# Fitting an antibody to a phage protein, one mutant at a time

A tyrosine on one helix of our target, a phage protein, sits where the tip of an antibody's third heavy-chain loop comes down, meeting both its backbone and its side chains. Nothing here was made or tested in a lab: every structure and binding outcome is a prediction.

The target sequence: MSKRTDNFIYFCKYYFSDYLPSLGIEVLNHNETSHGTMEGVKTYYIANILYEGQELTITIDLEEFNNATSMHNMLEIVNKHTYNCMFMYDMDTHSTKDIDDFFKLMYF

The starting antibody, an Fv fragment: VH: QVQLQQPGAEVVKPGASVRLSCKASGYSFRFYLMNWVKQRPGQGLEWIGNIVPRNGHTNHNEKFKSKATLTADTSSSTAYMQLSSLTSDDSAVYYCARVYGLTYVLAYWGQGTTLTVSS VL: DVQMTQSPASLSVSVGETVTITCRASENIFEMLAWYQQKQGKSPQLLVYAADELAAGVPSRFSGSGSGTQYSLKINSLQSEDFGSYYCQHGFKLPLTFGSGTKLEIK

A model of the two together, with the target as the first chain:
């Protein structure tokens, strides 16, 4: 594991332990997981949350952070996964106006 | 355009309670953290706490946990802060401030309510 | 809690000068730092977020920098409208805390 990979895992721990719960979103569990492939070690960060009574799974491939140049980039990546997970749920249950509002969250 | 409207002034007596309001417009009120910040005359900024309007979840600075009660009414896009057991130390300007996206950055501020606690 | 130590407390400077204000965090805040400007009698306004990103409409004479625990706000070629108070704020974890402020006055 590189120093950058360790920093990202630390950031994910903070995000799912402190940040997301501060929004009133219950995080049931979260962990990094790694396994070997023909291309090397592949590491994911996985979190299970409760959102509006539904259990949703956020999965982040650490390879997405290979090109992150700042902590701002890391926050954007993790927030995007959280928004996408909630967005998919909201598309199944909510109006087009709610979808537009989710896009505003991503860019404001 | 994002706007946060607060009453300009409130005058109250020691020992009373007051409910300060922050009416939001120009965005989807229920999705963004609404923060409250205190500034005593000629002094710096203190974070009081915030609320998630969608679900009513609150977080408080421990210093203000027994002083301030935060609520939000999504039907009127209005956040409220009730301050209890008022003393002269509570005389200050109180701001509401909305976050930038899913961060703790305070991108949009109300104009503030000046609270005067006077005998 | 993360503590923010801001310096200097005040500066007396002339239009056209370059000013640097610093903030130190008591622990790594991962560039989750914002700067606010507050003019006399007005609400604070966001200048910089994520340590070095200018908020919309902020003139390019403002710039933020830093990482880890050390951060700075720089104002090049100071203008008369830049006088007022400046605050840093970390956005890393709760509770949110501000620096004690820097009052920028006309010399």
């Amino acid at each position: 594991m590189s120093k950058r990979t360790d920093n990202f895992i630390y950031f994910c721990k903070y995000y799912f332990s402190d940040y997301l719960p501060s929004l009133g979103i219950e995080v049931l569990n979260h962990n990094e997981t790694s396994h070997g492939t023909m291309e090397g070690v592949k590491t994911y960060y996985i979190a299970n949350i409760l959102y509006e009574g539904q259990e949703l799974t956020i999965t982040i491939d650490l390879e997405e952070f290979n090109n992150a140049t700042s902590m701002h980039n890391m926050l954007e990546i993790v927030n995007k996964h959280t928004y996408n997970c909630m967005f998919m749920y909201d598309m199944d249950t909510h109006s087009t106006k709610d979808i537009d509002d989710f896009f505003k969250l991503m860019y404001f | 355009q994002v706007q946060l409207q607060q009453p300009g002034a409130e005058v109250v007596k020691p020992g009373a309670s007051v409910r300060l309001s922050c009416k939001a417009s120009g965005y989807s009120f229920r999705f963004y953290l609404m923060n409250w910040v205190k500034q005593r005359p000629g002094q710096g900024l203190e974070w009081i706490g915030n609320i998630v309007p969608r679900n009513g979840h609150t977080n408080h600075n421990e210093k203000f946990k027994s002083k301030a009660t935060l609520t939000a009414d999504t039907s009127s896009s209005t956040a409220y802060m009730q301050l209890s057991s008022l003393t002269s130390d509570d005389s200050a300007v109180y701001y509401c401030a909305r976050v930038y996206g899913l961060t703790y950055v305070l991108a949009y501020w109300g104009q503030g309510t000046t609270l005067t606690v006077s005998s | 809690d993360v503590q923010m130590t801001q310096s200097p407390a005040s500066l007396s400077v002339s239009v056209g000068e370059t000013v640097t204000i610093t903030c130190r965090a008591s622990e790594n805040i991962f560039e989750m730092l914002a700067w606010y400007q507050q003019k006399q009698g007005k609400s604070p306004q966001l200048l910089v977020y994520a340590a070095d990103e200018l908020a919309a409409g902020v003139p390019s004479r403002f710039s933020g920098s830093g990482s880890g625990t050390q951060y700075s706000l720089k104002i090049n070629s100071l203008q008369s409208e830049d006088f007022g108070s400046y605050y840093c704020q970390h956005g890393f974890k709760l509770p949110l805390t501000f620096g004690s402020g820097t009052k920028l006055e006309i010399k």

Residues are numbered sequentially along each chain, not by an antibody scheme. CDR-H1 to H3 and CDR-L1 to L3 are the heavy-chain and light-chain binding loops. Each mutant is made from, and compared with, the best design so far, called the working design.

## 1. Light-chain Phe92Gln

Phe92 in CDR-L3 rests against target Tyr14 and hydrogen-bonds to it through its backbone. Could Phe92Gln cost the antibody some grip?

No, the predicted grip stays about as before. Glutamine keeps both interactions, suggesting that neither needs an aromatic ring.

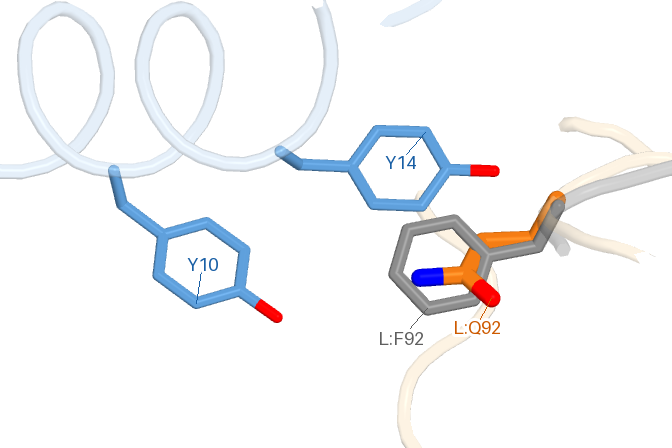
Light-chain Phe92Gln beside target Tyr10 and Tyr14, with the old side chain gray, the new one orange and target residues blue. Dashes in these pictures mark polar contacts in a single prediction; a bond that most other predictions lack is treated as absent in the text.

## 2. Heavy-chain Phe31Ser

Phe31 in CDR-H1 lies against target Asp101 and Leu105. Is the Phe31Ser version a better binder than the working design?

No, they are predicted to be on par. The small serine only grazes those residues, so the ring probably contributes little in this pose.

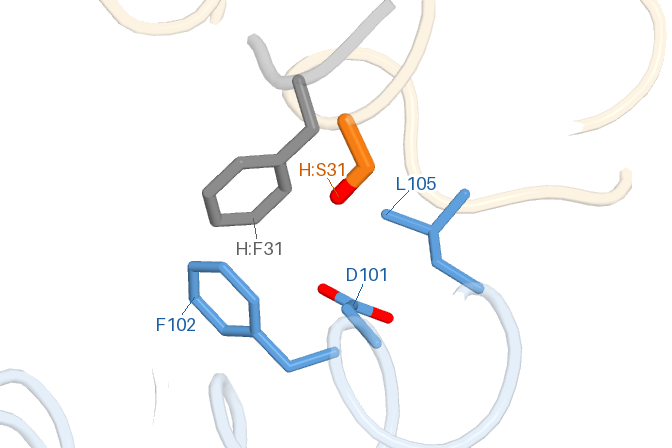
Heavy-chain Phe31Ser with target Asp101, Phe102 and Leu105.

## 3. Heavy-chain Phe31Leu + Leu102Ile

Alongside Phe31, this mutant changes Leu102 in CDR-H3, which touches target Tyr19 and Asn79 and makes a backbone hydrogen bond to Tyr19. Is Phe31Leu + Leu102Ile stronger or weaker?

Neither; its modelled binding is about equivalent. Leu31 retains only target Asp101. Ile102 keeps the backbone bond and leans on target Leu75, Asn79 and Leu105, while heavy-chain Tyr100 reaches target His72. The hydrophobic contacts seem to be redistributed without net gain.

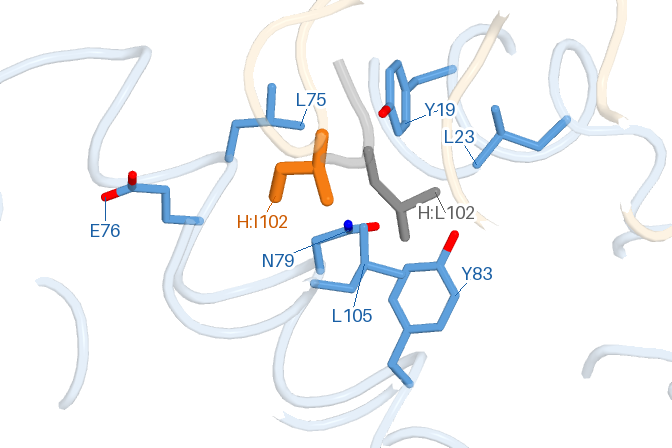
Heavy-chain Leu102Ile among target Tyr19, Leu75, Asn79 and Leu105.

## 4. Heavy-chain Arg30Tyr

Arg30 in CDR-H1 forms a salt bridge with target Asp98. Should we worry that Arg30Tyr might wreck binding?

No, it seems to leave predicted binding alone. Tyrosine finds no steady partner, so this bridge looks dispensable, as charge pairs exposed to water often are.

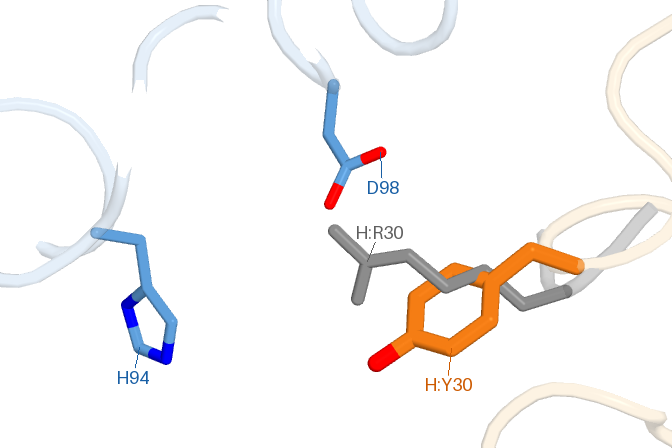
Heavy-chain Arg30Tyr near target His94 and Asp98.

## 5. Light-chain Met32Leu

Met32 in CDR-L1 touches target Phe11. Could Met32Leu weaken the interaction?

Unlikely; it is expected to stay similar. Leucine meets target Met71 instead, and heavy-chain Thr103 picks up target Leu75. One greasy contact apparently substitutes for another.

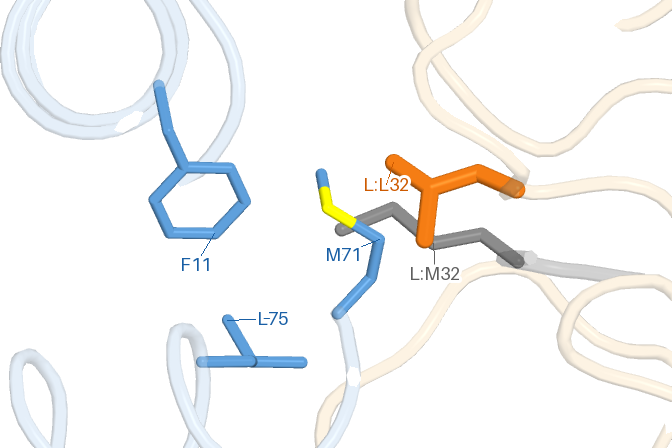
Light-chain Met32Leu with target Phe11, Met71 and Leu75.

## 6. Heavy-chain Leu102Arg

Leu102 sits against target Tyr19 and Asn79. Could the positive charge of Leu102Arg loosen the hold?

No, the computed hold is much the same. Arginine's backbone bonds to both residues, and it lies along target Asn79, Tyr83 and Leu105. Heavy-chain Arg54 also gains a salt bridge to target Glu52. Arginine's long hydrocarbon stem may stand in for leucine.

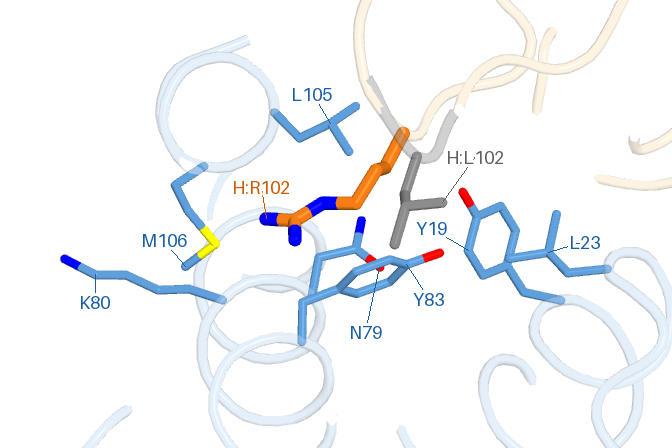
Heavy-chain Leu102Arg among target Tyr19, Asn79, Tyr83 and Leu105.

## 7. Heavy-chain Phe31Ile + Tyr104Ile

Phe31 contacts target Asp101 and Leu105, while Tyr104 in CDR-H3 rests on target Tyr19 and hydrogen-bonds to target Ser22. Does Phe31Ile + Tyr104Ile make a better binder?

No, it is predicted to be a far poorer one, and the model cannot place it on the target with confidence. Position 31 has tolerated serine and leucine, so suspicion falls on position 104, where isoleucine offers neither a ring nor a hydrogen-bonding side chain. Neither mutation is tried alone, however.

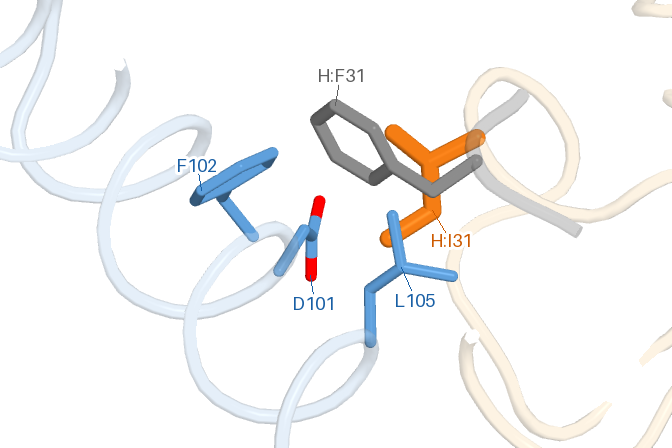
Heavy-chain Phe31Ile with target Asp101, Phe102 and Leu105.

## 8. Heavy-chain Tyr32Phe + Leu102Glu

Tyr32 in CDR-H1 touches target Leu105 and hydrogen-bonds to the backbone of target Lys104 and Leu105. Leu102 meets target Tyr19 and Asn79. Which better describes Tyr32Phe + Leu102Glu, stronger or weaker?

Neither; the prediction is roughly level. Lacking a hydroxyl, Phe32 loses the hydrogen bonds but keeps its contact with Leu105. Glu102 preserves the backbone bond to Tyr19 and adds contacts with target Tyr83 and Leu105. Elsewhere, heavy-chain Arg54 and Tyr100 reach target Tyr51 and His72, respectively. With either charge tolerated, position 102 may depend largely on its backbone.

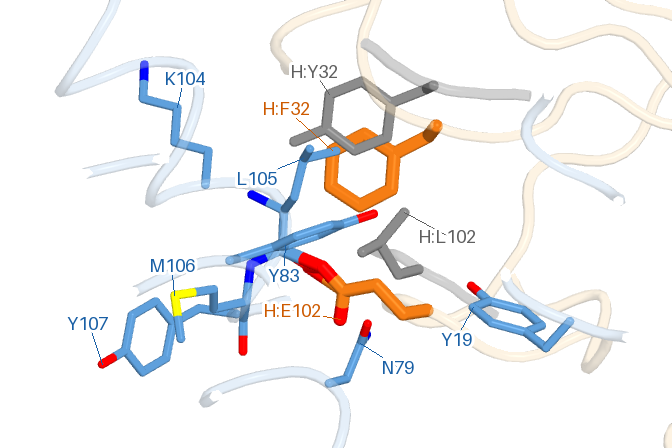
Heavy-chain Tyr32Phe + Leu102Glu with target Tyr19, Asn79, Tyr83, Lys104 and Leu105.

## 9. Heavy-chain Asn59Pro

Asn59 in CDR-H2 touches target Ser22 and hydrogen-bonds to its backbone. Is Asn59Pro cause for concern?

No, predicted binding hardly moves, although the pose does. Proline has no lasting target contact, and heavy-chain Phe31 and Val52 lose theirs. In possible compensation, heavy-chain Leu102 reaches target Leu23 and Thr82, and heavy-chain Tyr104 bonds to the backbone of target Ser22.

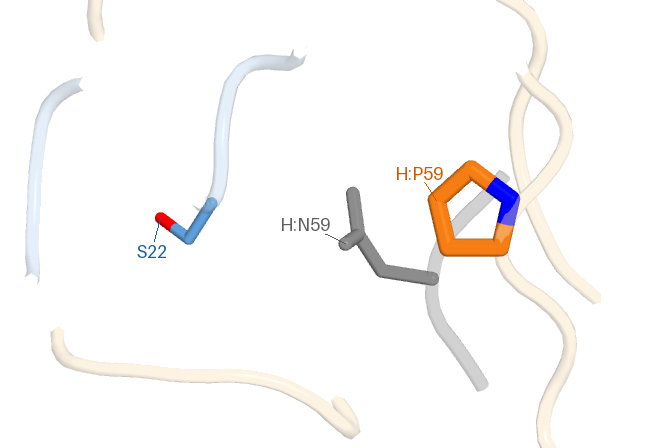
Heavy-chain Asn59Pro beside target Ser22.

## 10. Light-chain Gly91Asn

Gly91 in CDR-L3 has no steady contact with the target. Could Gly91Asn weaken the interaction?

Unlikely; it is predicted to strengthen it, and this mutant becomes the working design. Asparagine makes no steady contact either, but heavy-chain Thr103 now meets target Leu75, and light-chain Tyr49 meets target His72. Replacing a flexible glycine may brace the neighboring loops, though the contacts do not establish why it helps.

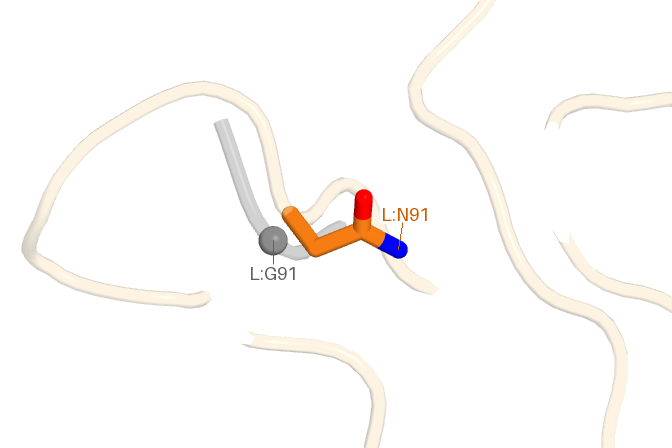
Light-chain Gly91Asn, with no target residue close enough to be drawn.

## 11. Heavy-chain Asn55Gly + Leu102Ile

Asn55 in CDR-H2 hydrogen-bonds to the backbone of target Leu23. Leu102 now touches target Asn79, Tyr83 and Leu105, with backbone bonds to target Tyr19 and Asn79. Could Asn55Gly + Leu102Ile cost some grip?

Yes, the modelled grip loosens, and both mutations are dropped. Gly55 loses the hydrogen bond, while Ile102 keeps its backbone bonds but lets go of Leu105. Ile102 was tolerated in mutant 3, which hints at Gly55 as the cause, but the background differs and either could contribute.

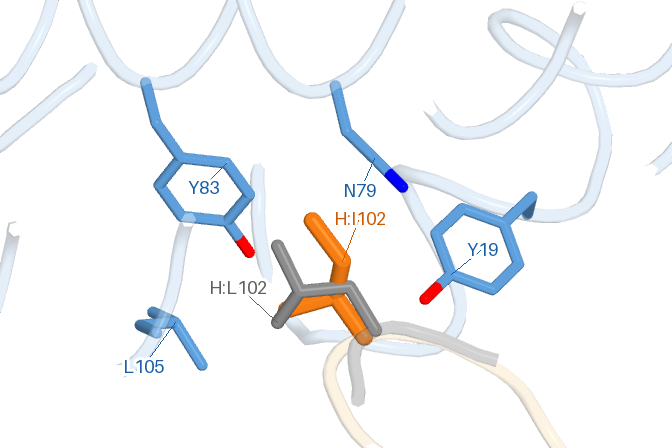
Heavy-chain Leu102Ile with target Tyr19, Asn79, Tyr83 and Leu105.

## 12. Heavy-chain Leu102Met

With Leu102 nestled against target Asn79, Tyr83 and Leu105, is the Leu102Met version a better binder?

No, the two are computed to be on par. Methionine keeps the backbone bonds and loses Leu105, while heavy-chain Tyr32 gains a bond to the backbone of target Lys104. Reaching Leu105 from position 102 therefore looks optional.

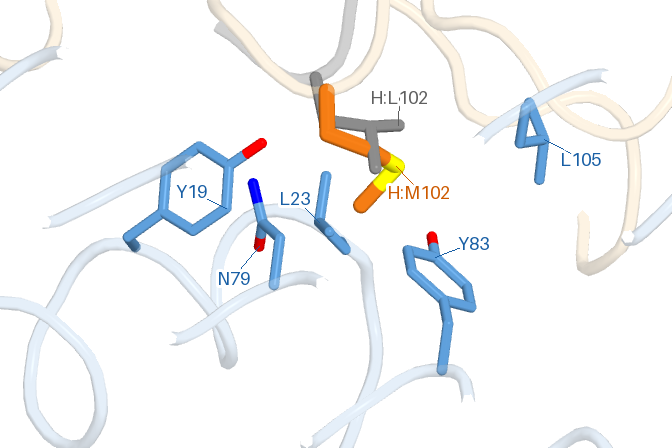
Heavy-chain Leu102Met with target Tyr19, Asn79, Tyr83 and Leu105.

## 13. Heavy-chain Tyr104His

Tyr104 lies on target Tyr19 and hydrogen-bonds to target Ser22. Does Tyr104His give a stronger binder or a weaker one?

A stronger one, by prediction, and it becomes the working design. Histidine keeps the bond to Ser22 and settles against target Ser22 and Leu23.

The pose shifts too. Heavy-chain Arg30 trades target Asp98 for Glu52, heavy-chain Tyr100 gains target Phe108, and heavy-chain Phe31 leaves target Asp101. Heavy-chain Leu102 replaces Val52 against target Leu23. A smaller ring that can still hydrogen-bond may let the loop seat more snugly.

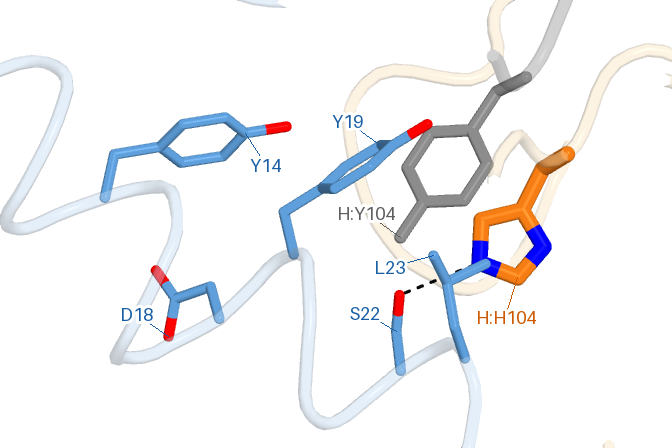
Heavy-chain Tyr104His with target Tyr19, Ser22 and Leu23.

## 14. Heavy-chain Gly101Phe + light-chain Leu94Ile

Gly101 in CDR-H3 makes a backbone-to-backbone hydrogen bond with target Phe108, and Leu94 in CDR-L3 touches target Ser22. Should we fear for binding with Gly101Phe + Leu94Ile?

No, the pair is expected to enhance it, and both join the working design. Phe101 fits among target Tyr83, Met86, Leu105 and Met106, and its backbone bonds to that of Met106. Ile94 simply stays on Ser22.

Heavy-chain Phe31 gains target Met86, and heavy-chain His57 bonds to the backbone of target Pro21, while the Arg30 and Tyr100 contacts gained in mutant 13 disappear. Burying a ring between hydrophobic helix faces is a plausible source of the gain, though this pair cannot apportion the credit.

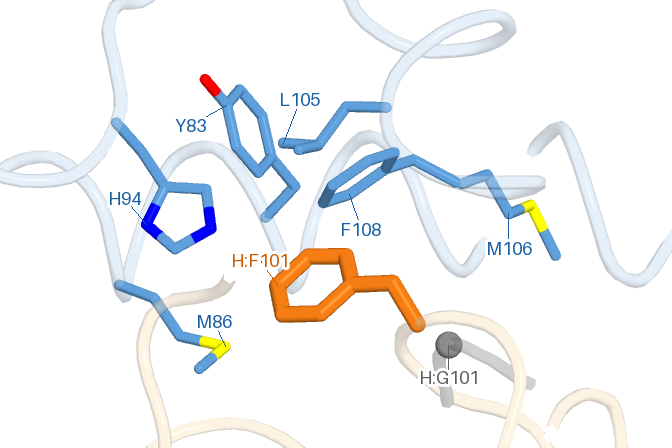
Heavy-chain Gly101Phe among target Tyr83, Met86, Leu105, Met106 and Phe108.

## 15. Heavy-chain Phe101Asn

Phe101 occupies the pocket lined by target Tyr83, Met86, Leu105 and Met106. Could Phe101Asn weaken the interaction?

Yes, it is predicted to weaken it greatly, so phenylalanine stays. Asparagine touches only Leu105 and loses the backbone bond. Heavy-chain His57 and Arg98 also lose their bonds to the backbone of target Pro21 and Phe108, respectively. A small polar group seems a poor match for this greasy pocket, supporting Phe101 as an anchor.

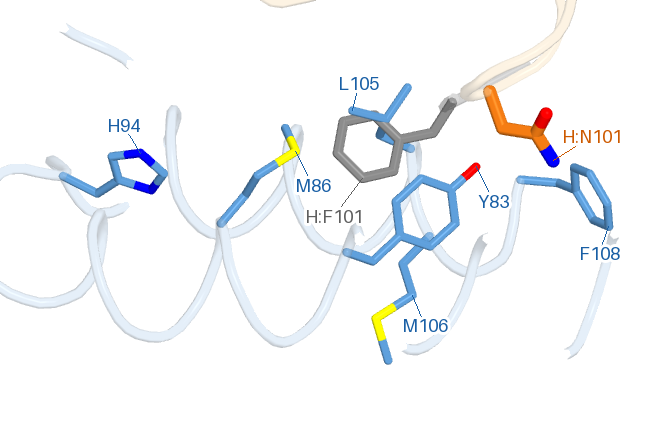
Heavy-chain Phe101Asn with target Tyr83, Met86, Leu105 and Met106.

## 16. Heavy-chain Arg30Tyr + Leu102Ile

Arg30 now forms salt bridges with target Asp90 and Asp92, and Leu102 contacts target Leu23, Asn79, Thr82 and Tyr83. Could Arg30Tyr + Leu102Ile cost the antibody some grip?

Yes, the predicted grip loosens, and neither is kept. Tyr30 swaps the salt bridges for a hydrogen bond to target Glu52 and contact with target His94, while Ile102 loses Thr82. Heavy-chain Phe31 slips off target Met86, and heavy-chain His57 off target Pro21. Both mutations were tolerated earlier, so the shifted pose may demand more of either position.

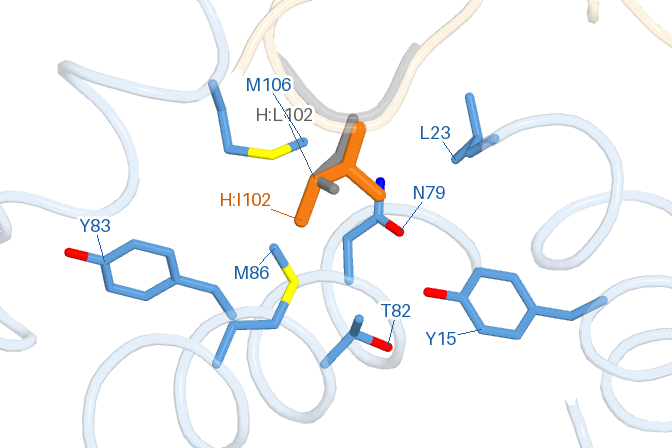
Heavy-chain Leu102Ile with target Leu23, Asn79, Thr82 and Tyr83.

## What this target wants

The best design is mutant 14, carrying heavy-chain Gly101Phe + Tyr104His and light-chain Gly91Asn + Leu94Ile. It is predicted to bind far better than the start, with a confidently modelled interface.

Its sequence: VH: QVQLQQPGAEVVKPGASVRLSCKASGYSFRFYLMNWVKQRPGQGLEWIGNIVPRNGHTNHNEKFKSKATLTADTSSSTAYMQLSSLTSDDSAVYYCARVYFLTHVLAYWGQGTTLTVSS VL: DVQMTQSPASLSVSVGETVTITCRASENIFEMLAWYQQKQGKSPQLLVYAADELAAGVPSRFSGSGSGTQYSLKINSLQSEDFGSYYCQHNFKIPLTFGSGTKLEIK

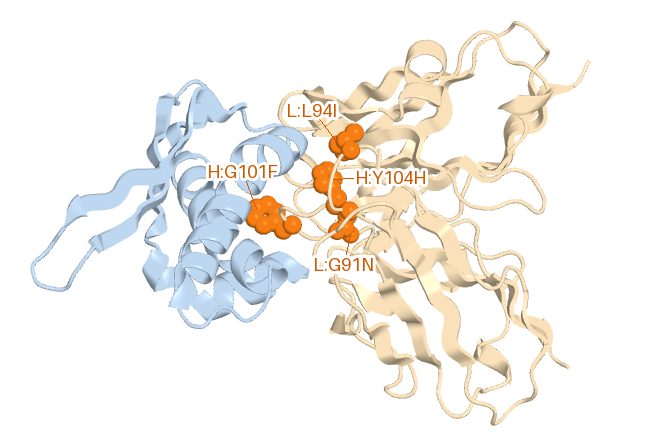
The final complex, with the target pale blue, the antibody pale orange and side chains that differ from the start as orange spheres.

The predictions favor an interface built on CDR-H3. Heavy-chain 101 does best with a large hydrophobic ring among target Tyr83, Met86, Leu105 and Met106. Heavy-chain 104 favors a compact, hydrogen-bonding ring beside target Ser22 and Leu23. Heavy-chain 102 bonds through its backbone to target Tyr19 and Asn79 and tolerates varied side chains in earlier designs, though none beats leucine.

Around that core, the predictions favor asparagine over glycine at light-chain 91, apparently for indirect reasons. They also support keeping heavy-chain Arg30 facing target Asp90 and Asp92, and heavy-chain Asn55 near the backbone of target Leu23 and Gly24, although that evidence comes from paired mutations.

Above all, they argue against a small polar side chain such as asparagine at heavy-chain 101. More tentatively, avoid isoleucine at heavy-chain 104 and at heavy-chain 102, and recheck any tolerated mutation once the pose has moved.